Designing a nanobody against a YitH acetyltransferase domain

The target is a YitH acetyltransferase (GNAT) domain-containing protein from Actinomycetes, and the sequence used here may cover just one domain of it.

Target sequence: MYYPDAVTLHEGAVPDDFLPGVDTASPGCSVKDSFATLDLTSYGFGVLFHAQWIHRPAGLPVAAAPGLRTERVATAARLRDWQDAWHGGAGAPDVFRPALLDDPSVLVLAVLDGDDLAGGAVLNRGSGPVGVSNLYATDPGGTAAIWSSAITAAADHFPGLPLVGYERGDGLTPALAGGFTVLGPLRVWLHSSSSRRRLRVG

The binder is a nanobody of 117 residues. Both chains are numbered sequentially, without antibody-specific numbering.

Starting design: QVQLVESGGGLVQAGDSLRLSCAASGRTDEINLMGWFRQAPGKERERVASIFWVDGRIDYADSVKGRFTISRDNAKRTLYLQMNTLKPEDTAVYYCAAYLDPLKEYWGQGTQVTVSS

Here is the predicted structure of the unmutated complex.
């Protein structure tokens, strides 16, 4: 099951209208509260996190990321290495499946320092902007350079399109430094069912 | 990345108590949810208890309510599970888990709890 199990598309969404269609007994049941307007505590959910939607217009100058280069992840073996670095810990889950590499709207981006994987992101072209998600740096201090690399790659692969994503906590600062601006809050709710066998599965 | 190390398991008699600890290290400021899970031989892993960092919500499996208490010490980056009135059916490997978002989760290697009658 891929998260989220529900996404609100307008500020007026009401839990009693959409929750009956959501399987809250499923492991990892989540709701993306896109406008941060819901209160799901009485429905058995806790707030997993608060975040901010961010947006970057096309064509803004991009800060240099000297010493870094990018490549598309194109093989299953490379995707496993990428996923291990994204996770950074033992026992990385099997979140990014090889079939993803065949989707022309998706670019799994590796950012390299020489031969070493320095970070990455997933770029996804929807009907309008390019979505940036799962951005990581293997060195916590390198996140701004990974943003610069991802922005450059997005312009190369999806020219003329703005970027969107969301960030939270300390992750927000380097995105804003890269030219993103905040559009508004979101929060993610997670159901606290006793059957959380898939909590470790995306 | 986050590393989790459990401790405090062991062999005890029915009715005894144990306290499990889970020490978290690494980028612990990004943790949004922690919990205890258990897996008995031949069974699927199940949630025992969880605590949400943002709103403080605590949830327990029905089978442990009133007997187990989850708690945290943010300064020590440690999660605890106080297990009272242990029963043979509580026998399992107990795992600590931390969750940064729905896709990014981290697990400890587990600590064995064995409850004999």
């Amino acid at each position: 099951m891929y998260y989220p199990d529900a996404v609100t598309l307008h500020e007026g969404a009401v839990p009693d209208d959409f929750l009956p269609g959501v399987d809250t007994a499923s492991p990892g049941c989540s709701v993306k509260d896109s406008f941060a307007t819901l209160d799901l505590t009485s429905y058995g959910f806790g707030v997993l996190f608060h975040a901010q939607w961010i947006h970057r217009p096309a064509g803004l100058p991009v800060a240099a990321a000297p010493g870094l280069r990018t490549e598309r992840v194109a093989t299953a073996a490379r995707l496993r290495d990428w996923q291990d670095a994204w996770h950074g810990g033992a026992g990385a889950p099997d979140v990014f499946r090889p079939a993803l590499l065949d989707d022309p709207s998706v670019l799994v981006l590796a950012v390299l320092d020489g031969d070493d994987l320095a970070g990455g992101a997933v770029l996804n072209r929807g009907s309008g902007p390019v979505g940036v998600s799962n951005l990581y740096a293997t060195d916590p201090g390198g996140t701004a350079a990974i943003w610069s690399s991802a922005i450059t790659a997005a312009a190369d692969h999806f020219p003329g399109l703005p970027l969107v994503g969301y960030e939270r906590g300390d992750g927000l600062t380097p995105a804003l430094a890269g030219g993103f601006t905040v559009l508004g809050p979101l929060r993610v709710w997670l159901h606290s069912s006793s059957s959380r066998r898939r909590l470790r599965v995306g | 990345q986050v590393q989790l190390v459990e401790s405090g398991g062991g062999l005890v008699q029915a009715g005894d108590s144990l306290r499990l600890s889970c020490a978290a290290s690494g980028r612990t400021d990004e943790i949004n949810l922690m919990g205890w899970f258990r897996q008995a031989p031949g069974k699927e892993r199940e949630r025992v208890a969880s605590i949400f960092w943002v709103d403080g919500r605590i949830d327990y499996a029905d089978s442990v309510k009133g007997r187990f208490t989850i708690s945290r010490d943010n300064a020590k980056r440690t999660l605890y599970l106080q297990m009272n009135t242990l029963k043979p059916e509580d026998t399992a490997v107990y795992y600590c888990a931390a969750y940064l978002d729905p896709l990014k989760e981290y697990w400890g290697q587990g600590t064995q709890v064995t409850v004999s009658s």

The site on the target includes a strand running from F45 to H50, further strand residues such as Y166, V188 and L190, the helical W86 and H87, and loops carrying R168 and S192. All structures and binding effects described here come from prediction, and none has been measured. Each new design is made from the best one so far, called the working design, and is compared with it.

Would you expect D101→F, in the binder's CDR3, to help it engage the target? Yes, it is predicted to help. The aspartate rests against the target's F49, whereas the phenylalanine also reaches A51, Y166, E167 and R168. The pose shifts, and the target's R168 trades its hydrogen bond with the backbone of binder L100 for bonds with binder N32 and the backbone of E30. The ring's broader packing plausibly contributes, though the new pose may matter too. This becomes the working design.

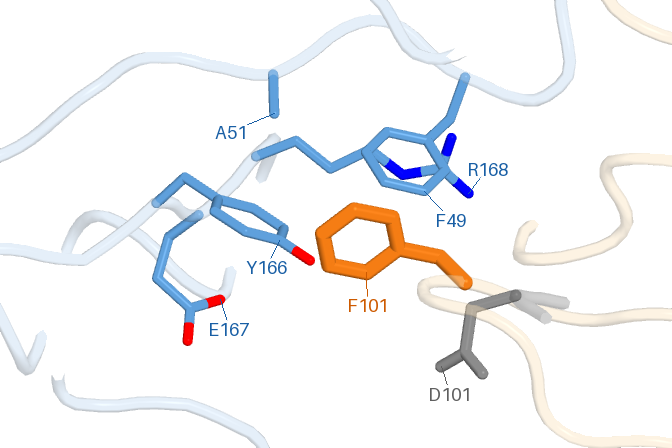
D101→F near target F49, A51, Y166, E167 and R168, with the old binder laid onto the new pose, the old side chain gray, the new one orange and target residues blue. Dashes in these pictures mark polar contacts in a single prediction; the text goes by what most predictions agree on, which may be fewer bonds.

Is D59→A in CDR2, together with E105→D in CDR3, a gain, a loss or neutral for binding? A large loss is predicted. In the working design, D59 hydrogen-bonds to the target's S192, while E105 lies against target P93 and bonds through its backbone to H87. Alanine cannot make the side-chain bond, and aspartate has less reach than glutamate. The variant has no reliable pose, so the two effects cannot be separated, and neither replacement is kept.

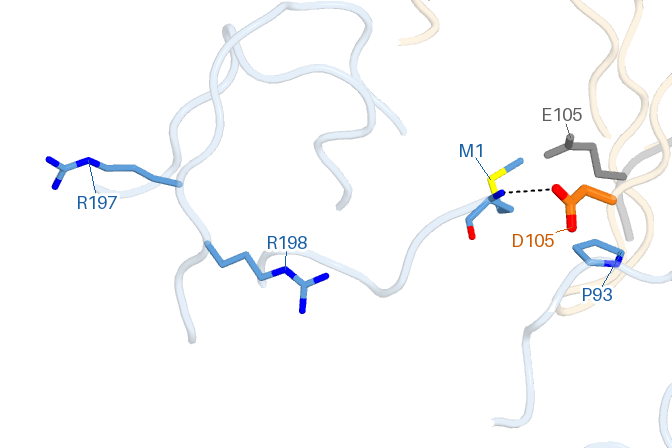
E105→D with target M1, P93, R197 and R198.

Are D29→L in CDR1 and L103→G in CDR3 expected to increase affinity? No, a large decrease is expected. D29 only grazes the target's R168, and leucine there finds no consistent partner. L103 sits against target L48, whereas glycine merely brushes Y2, W86, P93 and V95. Binder F101 also loses its packing against target E167 and R168. Removing a nonpolar side chain from CDR3 is a likely cost, but this pair does not isolate it. The working design stays as it is.

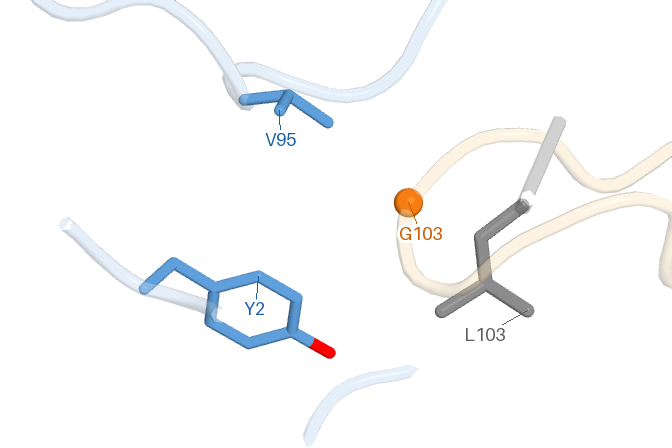
L103→G near target Y2 and V95, with the old binder laid onto the new pose.

What is the verdict on E30→L with N32→F, both in CDR1: tighter, looser or the same? Much looser, the prediction says. Both original residues hydrogen-bond to the target's R168, E30 through its backbone, and N32 also touches target L48. Phenylalanine cannot reproduce the asparagine's bond and needs more room, while leucine removes a negative charge near the arginine. These remain possible causes only, since the variant settles into no dependable pose. Both replacements are dropped.

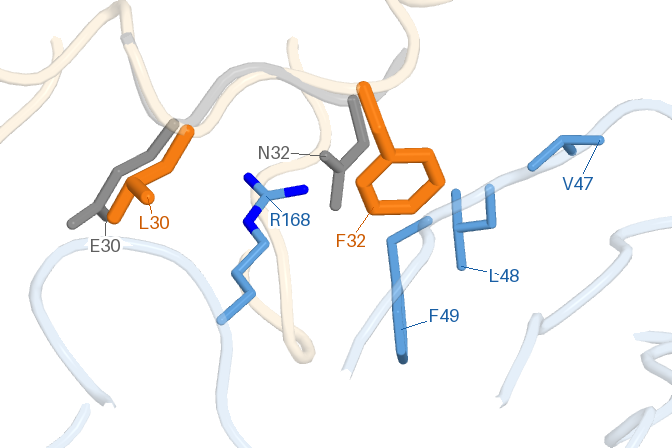
N32→F and E30→L near target V47, L48, F49 and R168, with the variant laid onto the earlier design's pose.

How do F52→G in CDR2 and Y106→V in CDR3 affect affinity? Predicted affinity falls sharply. F52 covers the target's G46, V47, L190 and S192, while Y106 leans on target H87 and hydrogen-bonds to its backbone. The replacements remove two aromatic rings from separate parts of the interface, and no trustworthy pose emerges. Either loss could be responsible, and the working design keeps both rings.

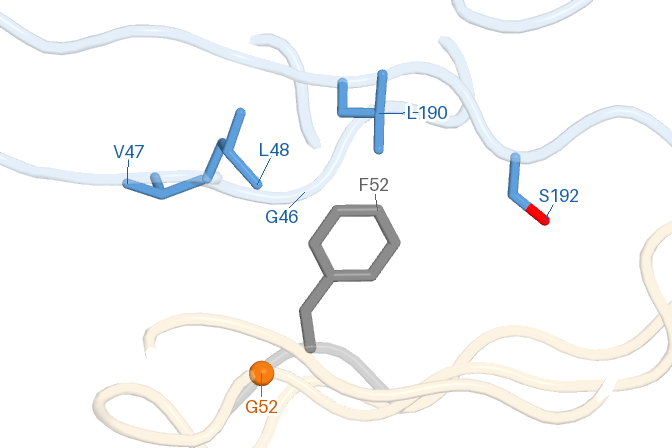
F52→G with target G46, V47, L48, L190 and S192.

Would you expect Y99→R in CDR3 to help the binder engage? Yes, the model suggests it should. The tyrosine has no persistent target contact in the working design, while arginine lies against the target's L48 and V201. Its long, flexible chain may reach nonpolar surface that the rigid ring misses. Elsewhere, binder N32 picks up target F49 and binder L103 picks up W86, although binder F52 lets go of S192. R99 is carried forward.

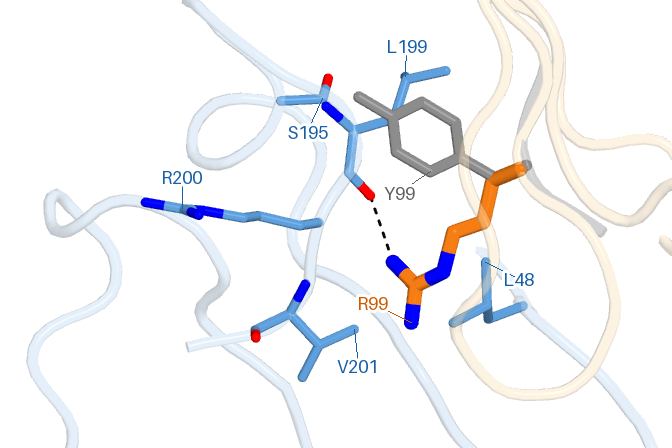
Y99→R with target L48, S195, L199, R200 and V201.

Does F101→D with P102→E, both in CDR3, count as a gain, a loss or neutral? It is a predicted gain. Back as aspartate, position 101 touches only the target's F49. Proline at 102 also touches only F49, but glutamate adds packing against V188 and a hydrogen bond to Y166. Target R168 returns to the backbone of binder L100, leaving E30 and N32, and binder R57 gains a bond to the backbone of target F45.

The glutamate's added contacts may outweigh the loss of the ring, though the replacements arrive together. The earlier benefit of phenylalanine may therefore depend on its neighbors. D101 and E102 both enter the working design.

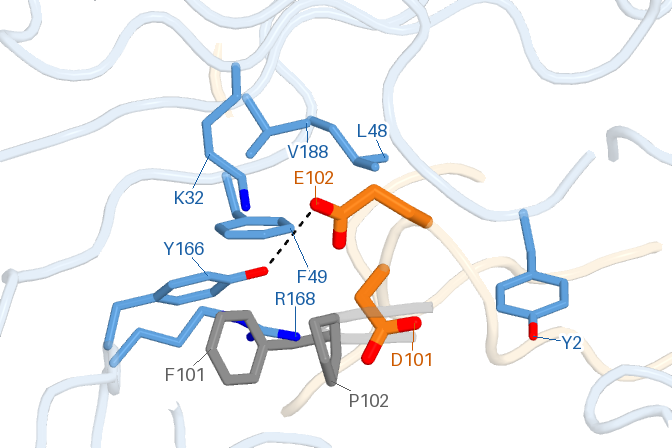
P102→E and F101→D near target Y2, K32, L48, F49, Y166, R168 and V188, with the old binder laid onto the new pose.

Is R99→V expected to raise affinity? No, a steep drop is expected. Arginine rests on the target's L48, while the short, branched valine touches L199 instead. Binder D101 loses target F49, and the bonds from binder R57 to F45 and from binder L100 to R168 disappear. Target R168 pairs with binder E30 and N32 again, evidently without making up the difference. Arginine's reach may help hold CDR3 in position, and R99 stays.

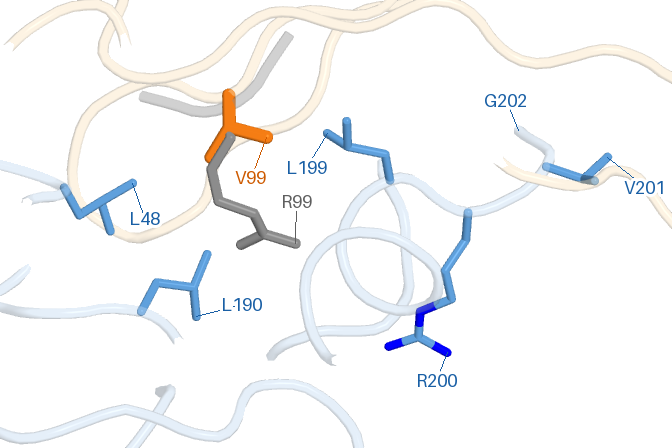
R99→V with target L48, L190, L199, R200, V201 and G202.

Does D101→P make binding tighter, looser or the same? Far looser, as modelled. Aspartate contacts the target's F49, and the proline variant has no credible pose to inspect. Both aspartate and phenylalanine have served here, so losing the charge seems an incomplete explanation. Proline restricts the backbone and removes its amide hydrogen, which may disturb the loop's shape. The replacement is discarded.

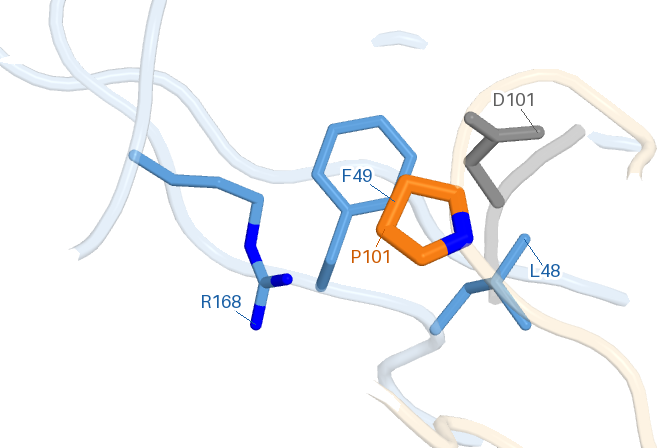
D101→P with target L48, F49 and R168.

What do N32→Y in CDR1 and D101→Q in CDR3 do to affinity? Computed affinity decreases greatly. N32 and D101 rest on adjacent target residues, L48 and F49 respectively, and with both enlarged the complex cannot be placed with confidence. As with the earlier phenylalanine, a ring at binder position 32 may crowd this strand, but each ring comes with a second replacement that could be the cause. The working design is unchanged.

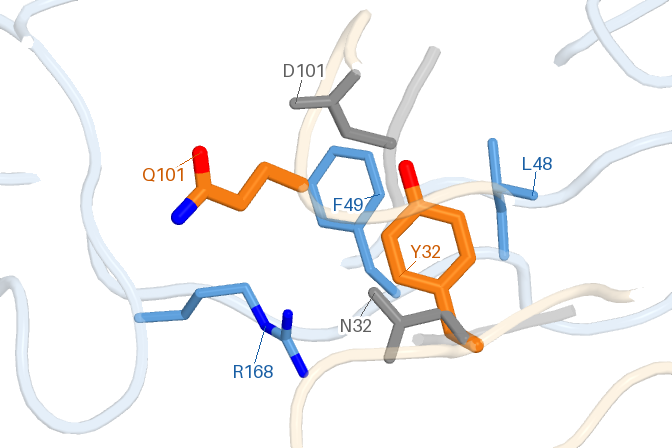
N32→Y and D101→Q with target L48, F49 and R168.

Would you expect L103→P in CDR3 to improve engagement? No, it is predicted to hinder it badly. Leucine fits against the target's Y2, W86 and V95. Proline keeps the latter two but loses Y2, and binder R57 loses its bond to the backbone of target F45. Taken with the earlier glycine variant, this suggests that the aromatic and nonpolar patch favors a side chain with leucine's reach, though proline may also bend the loop. L103 is retained.

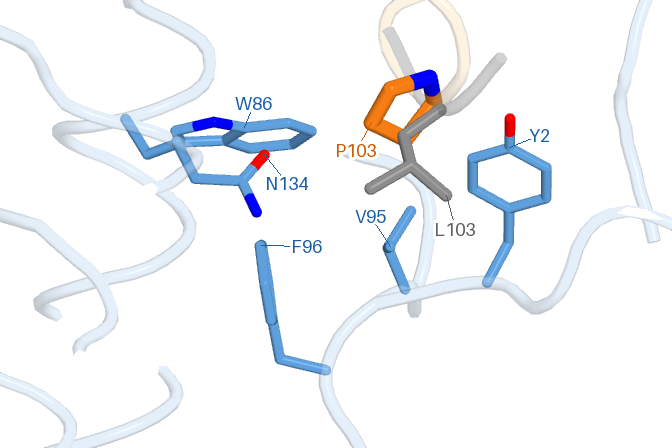
L103→P with target Y2, W86, V95, F96 and N134.

Is L100→A in CDR3 a gain, a loss or neutral? It is about neutral in the prediction. Position 100 hydrogen-bonds to the target's R168 through its backbone, which alanine does just as leucine does. That probably explains why the side chain can shrink. The bond from binder E102 to target Y166 also disappears, without an evident penalty. With no clear improvement, the working design keeps L100.

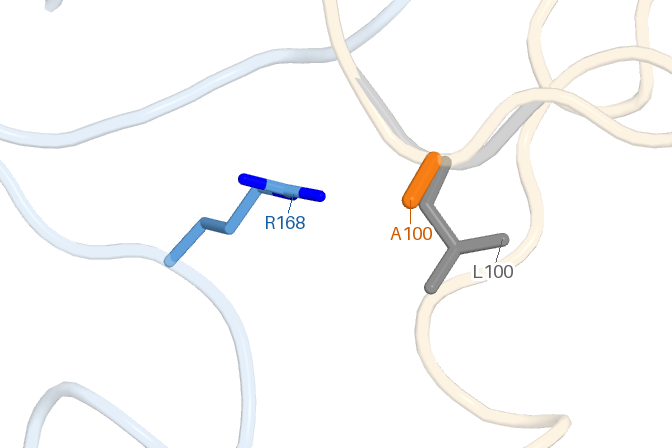
L100→A with target R168.

Are N32→G and L33→A, both in CDR1, expected to increase affinity? Yes, an increase is expected. Both original side chains press on the target's L48, whereas glycine only skims V47 and L48, and alanine only skims L48. Other binder residues gain: the E30 backbone bonds to target R168, R99 reaches L190, and L103 reaches F96. Less bulk in CDR1 may let the rest of the binder seat better, which would also fit the poor results with rings at position 32. Neither replacement can be credited alone, and both join the working design.

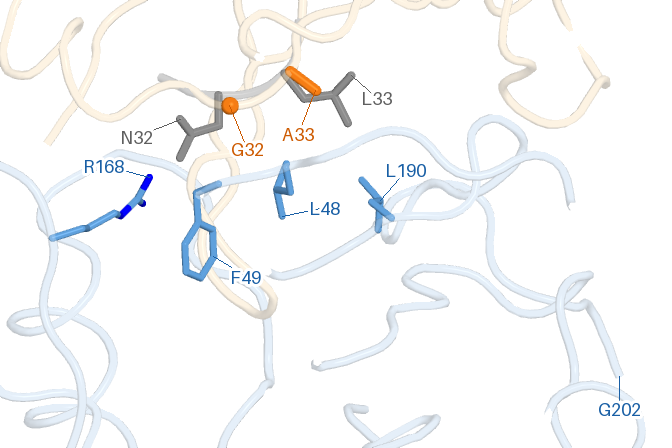
N32→G and L33→A with target L48, F49, R168, L190 and G202.

Is binding tighter, looser or the same with R99→F? It is predicted to be much looser. Arginine spans the target's L48 and L190, while phenylalanine keeps only L190. Binder L100 loses its backbone bond to target R168. Binder E102 moves to target N134, giving up F49 and a salt bridge it makes with target K32 in the working design. Tyrosine, valine and phenylalanine all trail arginine here, suggesting that length and flexibility, and perhaps charge, matter more than hydrophobicity. R99 remains.

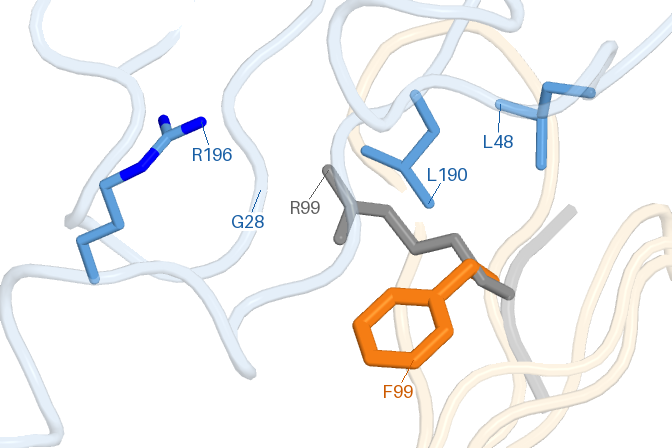
R99→F with target G28, L48, L190 and R196.

How does F52→I in CDR2 affect affinity? Predicted affinity decreases. The ring touches the target's G46, V47, L190 and S192, but isoleucine retains only G46 and L190. Binder V54 loses target V47, binder R47 loses its bond to the S192 backbone, and binder E30 loses its bond to target R168. A new bond from binder Q1 to the backbone of target G88 does not appear to compensate. A broad, flat ring seems to bridge this surface best, consistent with the earlier glycine variant, and F52 is kept.

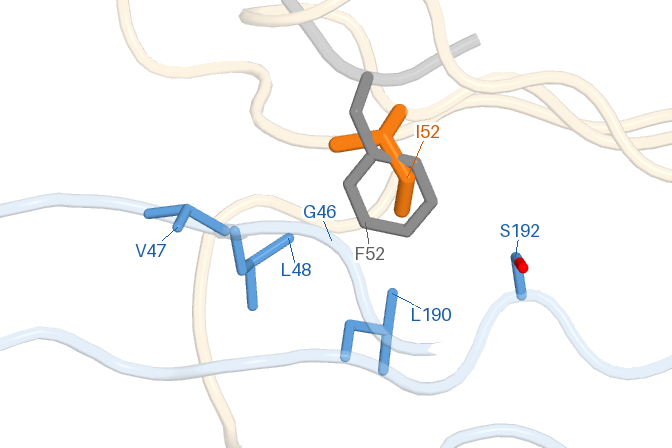
F52→I with target G46, V47, L48, L190 and S192.

The best design overall carries N32→G, L33→A, Y99→R and P102→E, with position 101 back at its original aspartate. It is predicted to bind far better than the starting design, and its interface is modelled with confidence.

Final design: QVQLVESGGGLVQAGDSLRLSCAASGRTDEIGAMGWFRQAPGKERERVASIFWVDGRIDYADSVKGRFTISRDNAKRTLYLQMNTLKPEDTAVYYCAARLDELKEYWGQGTQVTVSS

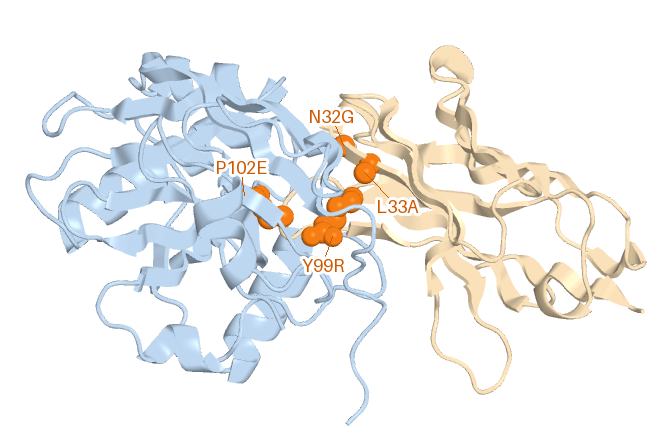
The whole final complex, with the target pale blue, the binder pale orange and the side chains that differ from the start shown as orange spheres.

For this target, the predictions favor an interface led by CDR3 and supported by CDR2. They prefer a long, flexible arginine at binder position 99, across target L48 and L190, and leucine at 103, against target Y2, W86, V95 and F96. Glutamate at 102, introduced alongside D101, offers a charge for target K32 and a hydrogen bond for Y166. Position 100 contributes through its backbone and tolerates alanine. In CDR2, an aromatic ring is preferred at 52, while binder D55 and R57 bond to the backbone of the neighboring target strand. In CDR1, small residues at 32 and 33 are favored as a pair.

The predictions argue against proline at binder positions 101 and 103, valine or a ring at 99, and a smaller side chain at 52. On the weaker evidence of paired replacements, they also favor avoiding rings at 32 and preserving binder D59, which bonds to target S192, along with E105 and Y106, which bond to target H87.